# Fitting a minibinder to a folate pathway enzyme

A protein surface that mixes nonpolar and charged groups poses a chemical problem: a binder must cover the former without stripping water from the latter and leaving them unpaired. Here such a surface belonged to 2-amino-4-hydroxy-6-hydroxymethyldihydropteridine pyrophosphokinase from Erythrobacteraceae, and the binder had 75 residues. All structures and binding effects were model predictions, and experiments might show something different.

Target sequence: MTFECSSLPHRYLLALGSNRRLARIGGPRAVLDRAMKYLDLNGLALVSASRIHDTAPIGPSQRRYANAAALVASALKPEGMLERIRRIEKDFNRLRRGQRWRERTLDLDIVLWNGGIFASEDLLIPHPAFRERSFVLTPASEVARDWRDPVTGFTIAQLLARLTKPAPALR

Starting binder: QLTEEEERALYREAYYILVDSFVKVKRIRREIERSGGGSEELLQRLREMQDEIRKALKPFMERPYKPHGLSVENQ

Backbone model:
């Protein structure tokens, strides 16, 4: 008998982020390392995982961020996937010992789905802001470089290049 | 008449307007609901607006953008 990927017809590109330390795990990078395993243990068959990227603080927050992307296979349709990742976020944040429950340790977002565009009351796919976020596109290009944005038709690699293109030379 | 590329640009612009509106309407509705101070009539109109925007997004879910000159056909 074989495990067949055809029983998992859906593919999702997930964005992972963390800016908090967990006492029993470590800083944001270690949190994301643990989160990748937690996805797999919770039935989201991990197809590929990006490296973990450190990002500079933005705005008044001085905390370092870690960001990554994961390509997962699942039988879950978009709303089921949203429910699952929200549960994973909630469960993972409950592993914080002695920290306030309001502090977010792990953020999971659905960026793309192989079924294309999805819109419901609580979910938009593609994620509405992903095209502007290098901290999403950079790790995403490591696991889904040739995936296309169903709205623009550009690949992840093309979107990243457009976002990070150097300023024109002075004339 | 519009060129194919011009049509696609307008199609994308319409999508972005609908998505931006959806996000904003949802946020406003939720904040009013949390406050407990908004009128029931306003909340109902915002829910109806959100639903109409979601319906307007349906054609985009059925016909994804195809890149000019480099299209990969999805059926």
């Amino acid at each position: 008998m074989t495990f067949e990927c055809s029983s998992l017809p859906h593919r999702y590109l997930l964005a992972l982020g963390s800016n908090r330390r967990l006492a029993r795990i470590g800083g944001p990078r270690a949190v994301l390392d643990r989160a990748m395993k937690y996805l797999d243990l919770n039935g989201l068959a991990l197809v590929s995982a990006s490296r973990i990227h450190d990002t500079a603080p933005i705005g008044p927050s001085q905390r370092r961020y870690a960001n990554a992307a994961a390509l997962v296979a699942s039988a879950l349709k978009p709303e089921g996937m949203l429910e699952r990742i929200r549960r994973i976020e909630k469960d993972f944040n409950r592993l914080r010992r002695g920290q306030r429950w309001r502090e977010r340790t792990l953020d999971l977002d659905i960026v793309l789905w192989n079924g294309g565009i999805f819109a419901s009351e609580d979910l938009l796919i593609p994620h509405p802001a992903f095209r502007e976020r290098s901290f999403v596109l950079t790790p995403a290009s490591e696991v889904a470089r040739d995936w296309r944005d169903p709205v623009t038709g550009f690949t992840i690699a093309q979107l990243l290049a457009r976002l990070t293109k150097p300023a024109p030379a002075l004339r | 008449q519009l060129t194919e590329e011009e049509e696609r640009a307008l199609y994308r612009e319409a999508y972005y307007i609908l998505v931006d509106s959806f996000v904003k309407v949802k946020r406003i509705r939720r904040e009013i609901e949390r406050s407990g101070g908004g009128s029931e009539e306003l909340l109902q109109r915002l829910r109806e607006m959100q639903d109409e925007i979601r319906k307007a997004l349906k054609p985009f879910m059925e016909r994804p953008y195809k890149p000019h000159g480099l299209s990969v056909e999805n059926q």

Each variant was made from, and compared with, the best design so far, called the parent sequence.

## The first helix and the binder loop

The first variant replaced Y with Q at position 15, in the binder's first helix. The starting design could not be placed reliably on the target, so Y15 had no assignable contacts. The replacement was predicted to diminish binding. Placement remained uncertain, leaving no structural explanation.

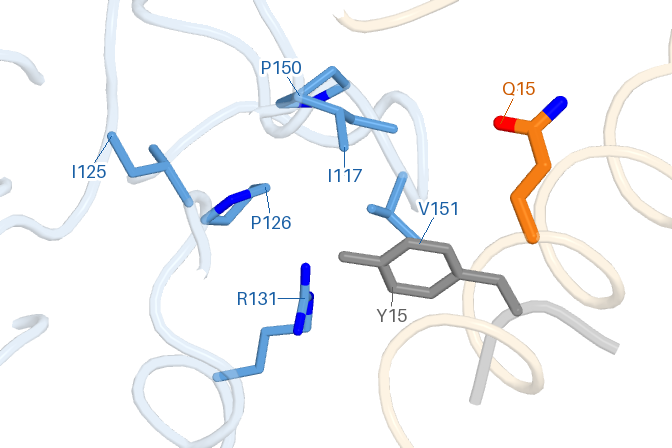
Y to Q at position 15, with the old side chain gray, the new one orange, and target residues including I117 and V151 blue. In every panel, a dashed line is a polar contact in that particular model; the discussion ignores those that don't recur across predictions.

Next came K to Q at position 66, a binder loop residue whose partners were likewise unknown. This variant was far superior by the score and became the parent sequence. It adopted a well-defined position, although Q66 only grazed target R148. Removing a positive charge near that arginine may have relieved repulsion, but so slight a contact did not itself explain the gain.

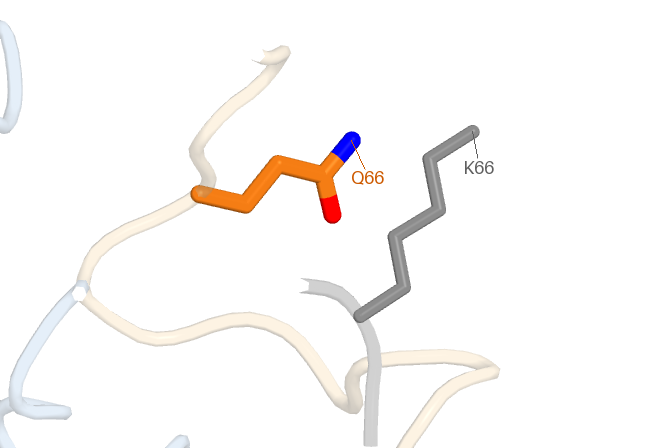
K to Q at position 66, with the designs superimposed and no target residue near enough to draw.

## The helices and the nonpolar surface

One variant combined V to A at position 23 with M to K at position 61. V23 had rested on target P128, while M61, in the second helix, had covered target I117, F118 and A119. The result was expected to be a much weaker binder, and it had no dependable placement. Alanine offered less packing surface and lysine brought charge to a nonpolar patch, so either could have been responsible.

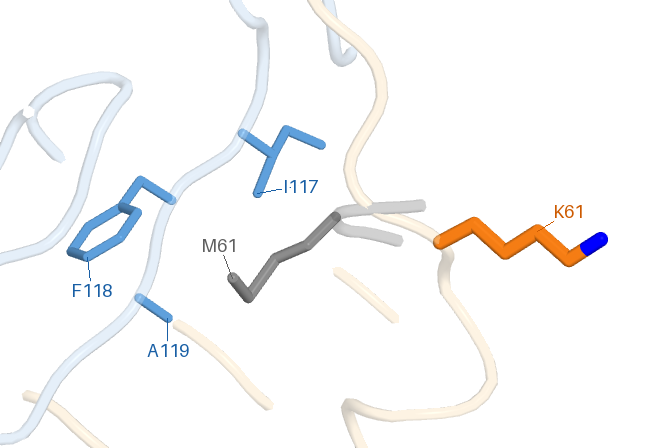
M to K at position 61, superimposed beside target I117, F118 and A119.

V to W at position 19 enlarged a residue that had lightly touched target L124 and P128. Binding was predicted to diminish sharply, and the binder's location became uncertain. Valine's sparse contacts apparently did not mean there was room for an indole ring.

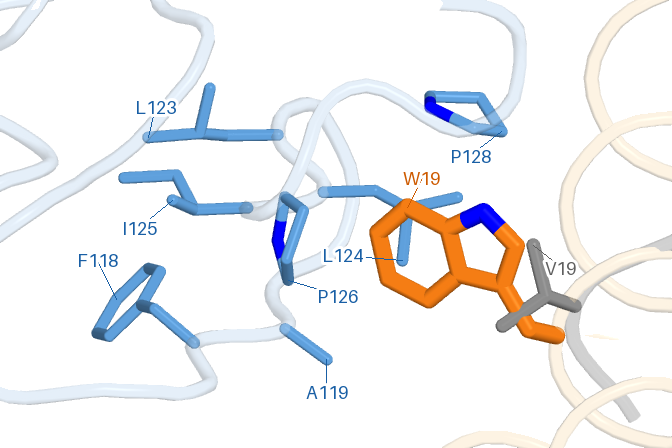
V to W at position 19, superimposed near target L124, I125 and P128.

F to I at position 60 was paired with Q to S at position 66. The old residues had brushed target I117 and R148, respectively. By the score, the pair was far inferior. Neither new residue held a contact, and binder Q50 lost its hydrogen bond to the target E121 backbone. Binder L57 and Y65 also left target A119 and N114, suggesting a wider disturbance that could not be assigned to either replacement.

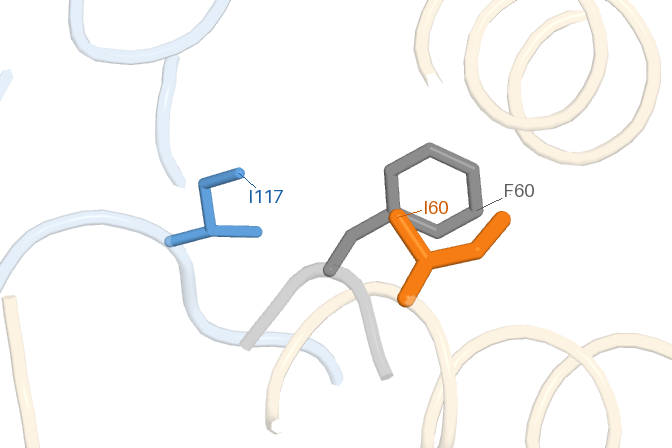
F to I at position 60 beside target I117.

Y to F at position 16 removed the hydroxyl from a ring that had lain against target V151. This replacement was predicted to boost binding and was carried forward. F16 contacted target R131, V151 and T152, perhaps because the ring could settle closer without a polar group to desolvate. The gain came despite losses elsewhere: binder R29 and Q50 gave up their polar links to target E121, and binder R54 left target A119.

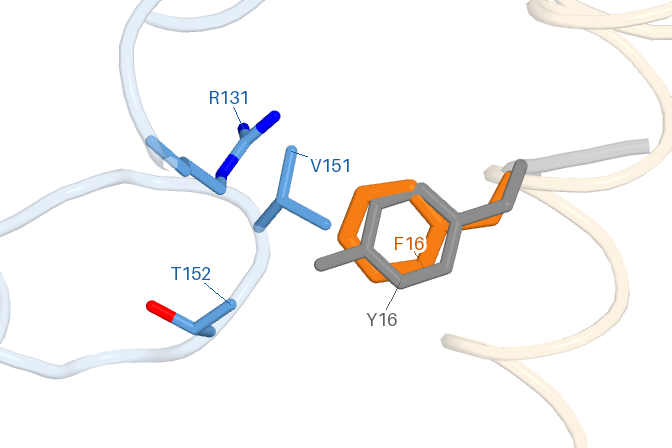
Y to F at position 16 with target R131, V151 and T152.

## The loop contacts and the helical face

The next variant carried L to F at position 57 and Y to H at position 65. L57 had touched target A119. Y65 had nestled against target N114, G115, G116 and P150, hydrogen bonding to W147 and the R148 backbone. This design was expected to be a weaker binder. F57 added target L124, but H65 retained only G115 and G116, with a hydrogen bond to the G115 backbone. The shorter ring plausibly could not span tyrosine's network, although F57 may also have contributed.

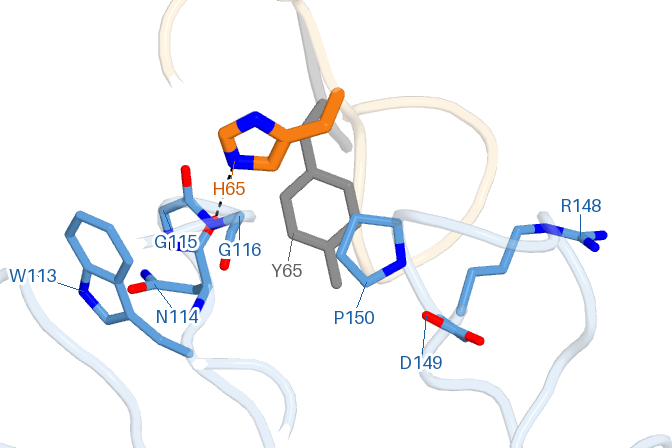
Y to H at position 65 among target N114, G115, G116, R148 and P150.

Y to R at position 15 accompanied G to S at position 69. In the parent sequence, Y15 lay on target I117 and V151, and G69 skimmed target R148. The combination was predicted to diminish binding greatly, and no reliable arrangement emerged. Arginine probably suited those nonpolar neighbors poorly, but its effect was not separated from that of serine.

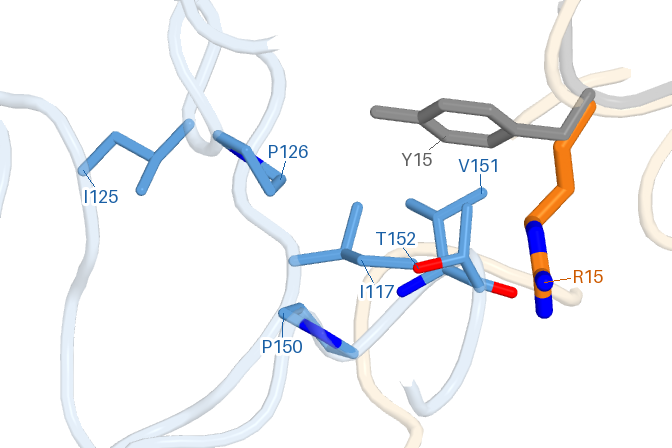
Y to R at position 15, superimposed near target I117, P150 and V151.

Another pair was V to W at position 23 and F to M at position 60, whose old side chains had packed against target P128 and I117, respectively. It proved far inferior by the score and could not be positioned with confidence. Crowding by tryptophan, loss of the flat phenyl ring, or both could have spoiled the fit.

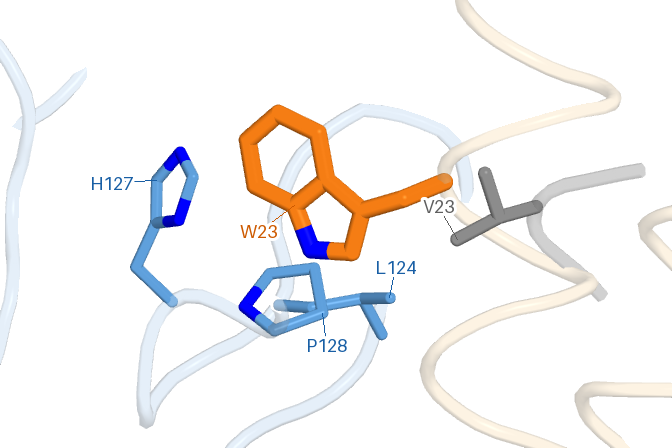
V to W at position 23 near target L124, H127 and P128.

G to F at position 69 put a large side chain where glycine had made glancing contact with target R148. A weaker binder was expected. F69 found no consistent partner, and binder Y65 lost its hydrogen bond to target W147, suggesting that the ring disturbed the loop without compensation.

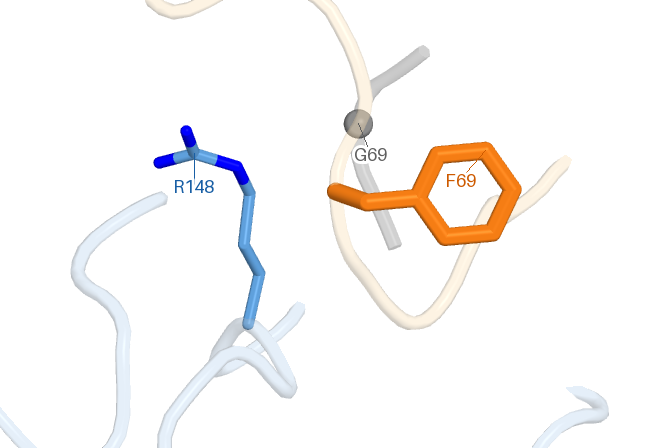
G to F at position 69 beside target R148.

F to L at position 60 exchanged the ring resting on target I117 for a smaller, branched group. The prediction was for greatly diminished binding. L60 held no lasting contact, and the binder shifted. Its R54 and Y65 gained target A119 and G153, while its Y15, L57 and M61 lost target I117, A119 and F118, respectively. F60 therefore seemed to brace the surrounding interface in a way that hydrophobicity alone could not.

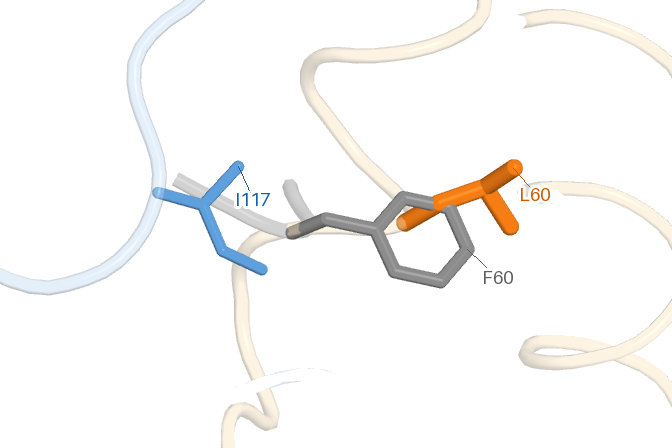
F to L at position 60 beside target I117.

R to L at position 54 was then combined with G to F at position 69. R54 had leaned on target S120, and G69 had just reached target R148. Expected to be a stronger binder, this variant became the parent sequence. L54 covered target A119 and S120, while F69 now lay against target R11 and W147. Since F69 alone had been unfavorable, L54 made the difference in that background, perhaps by seating the helix so that the ring could find partners. Leucine was never tested without F69.

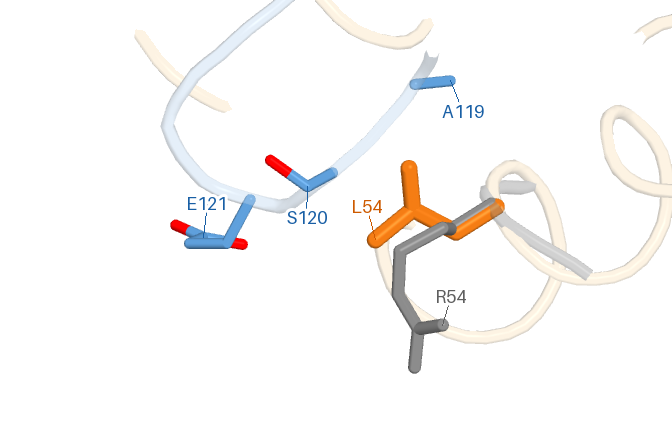
R to L at position 54 with target A119, S120 and E121.

## The charged and aromatic sides of the first helix

Y to E at position 15 came with R to Y at position 29. Y15 had contacted target I117 and V151, and R29 had regained its salt bridge to target E121. The variant was expected to be a far weaker binder and lacked a trustworthy placement. A carboxylate beside nonpolar residues and the removal of an ion pair were both plausible causes.

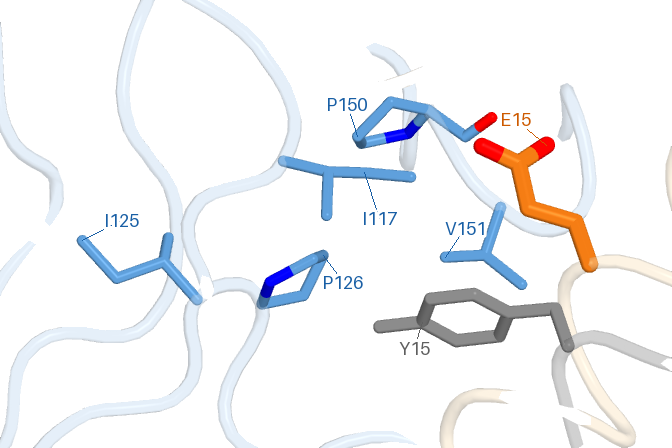
Y to E at position 15 near target I117, P126 and V151.

R to K at position 30 preserved the charge of a residue salt-bridged to target D122. Predicted binding was essentially unchanged, and the parent sequence was retained. K30 had no persistent partner, but binder Q50 gained a hydrogen bond to target E121, which may have offset the loss.

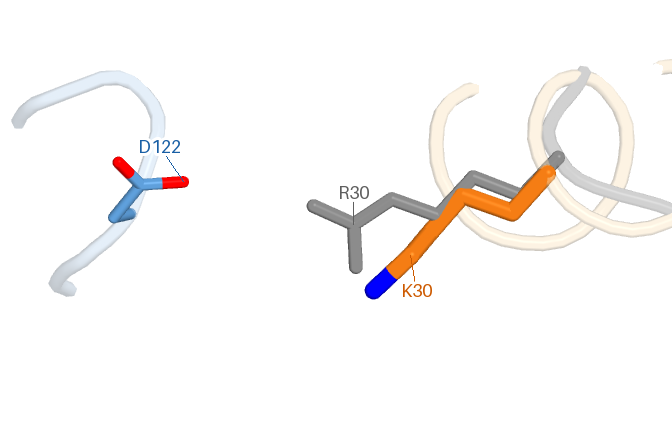
R to K at position 30 beside target D122.

Y to F at position 15 took the hydroxyl off the ring lying on target I117 and V151. This variant was inferior by the score. F15 touched the same two residues, so the contacts did not explain why a replacement favored at position 16 was disfavored here.

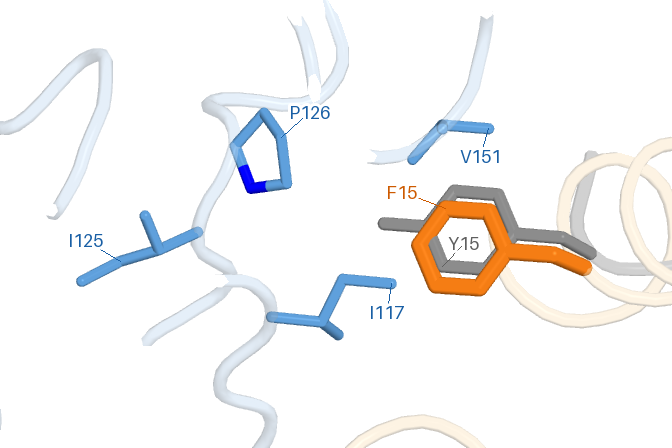
Y to F at position 15 with target I117, I125, P126 and V151.

## The whole interface

The best design carried K to Q at position 66, Y to F at position 16, R to L at position 54 and G to F at position 69. It was far superior to the start by the score, with a confidently modelled interface.

Final binder: QLTEEEERALYREAYFILVDSFVKVKRIRREIERSGGGSEELLQRLREMQDEILKALKPFMERPYQPHFLSVENQ

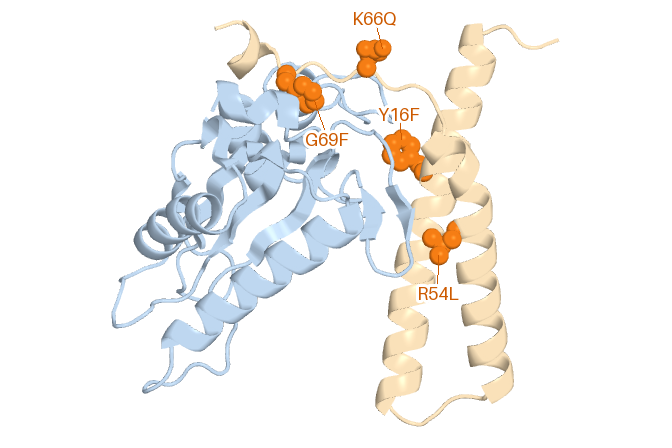
The final complex, with the target pale blue, the binder pale orange and the side chains that differ from the start as orange spheres.

The predictions favored closely fitted, largely nonpolar helical faces. On the first helix, these offered Y15 to target I117 and V151, F16 to target R131, V151 and T152, and compact V23 to target P128. On the second, L54, L57 and M61 covered the target stretch from I117 to S120, apparently supported by F60. In the loop, the preferred residues were Y65, hydrogen bonded to target W147 and the R148 backbone, neutral Q66, and F69 when accompanied by L54. Positive K26, R29 and R30 met target E121 and D122, although the R30 salt bridge appeared dispensable.

The predictions argued against every replacement tried for binder Y15, against tryptophan at position 19, leucine at 60 and lysine at 66. Less directly, the paired replacements cautioned against resizing V23, putting charge at position 61 or shortening Y65.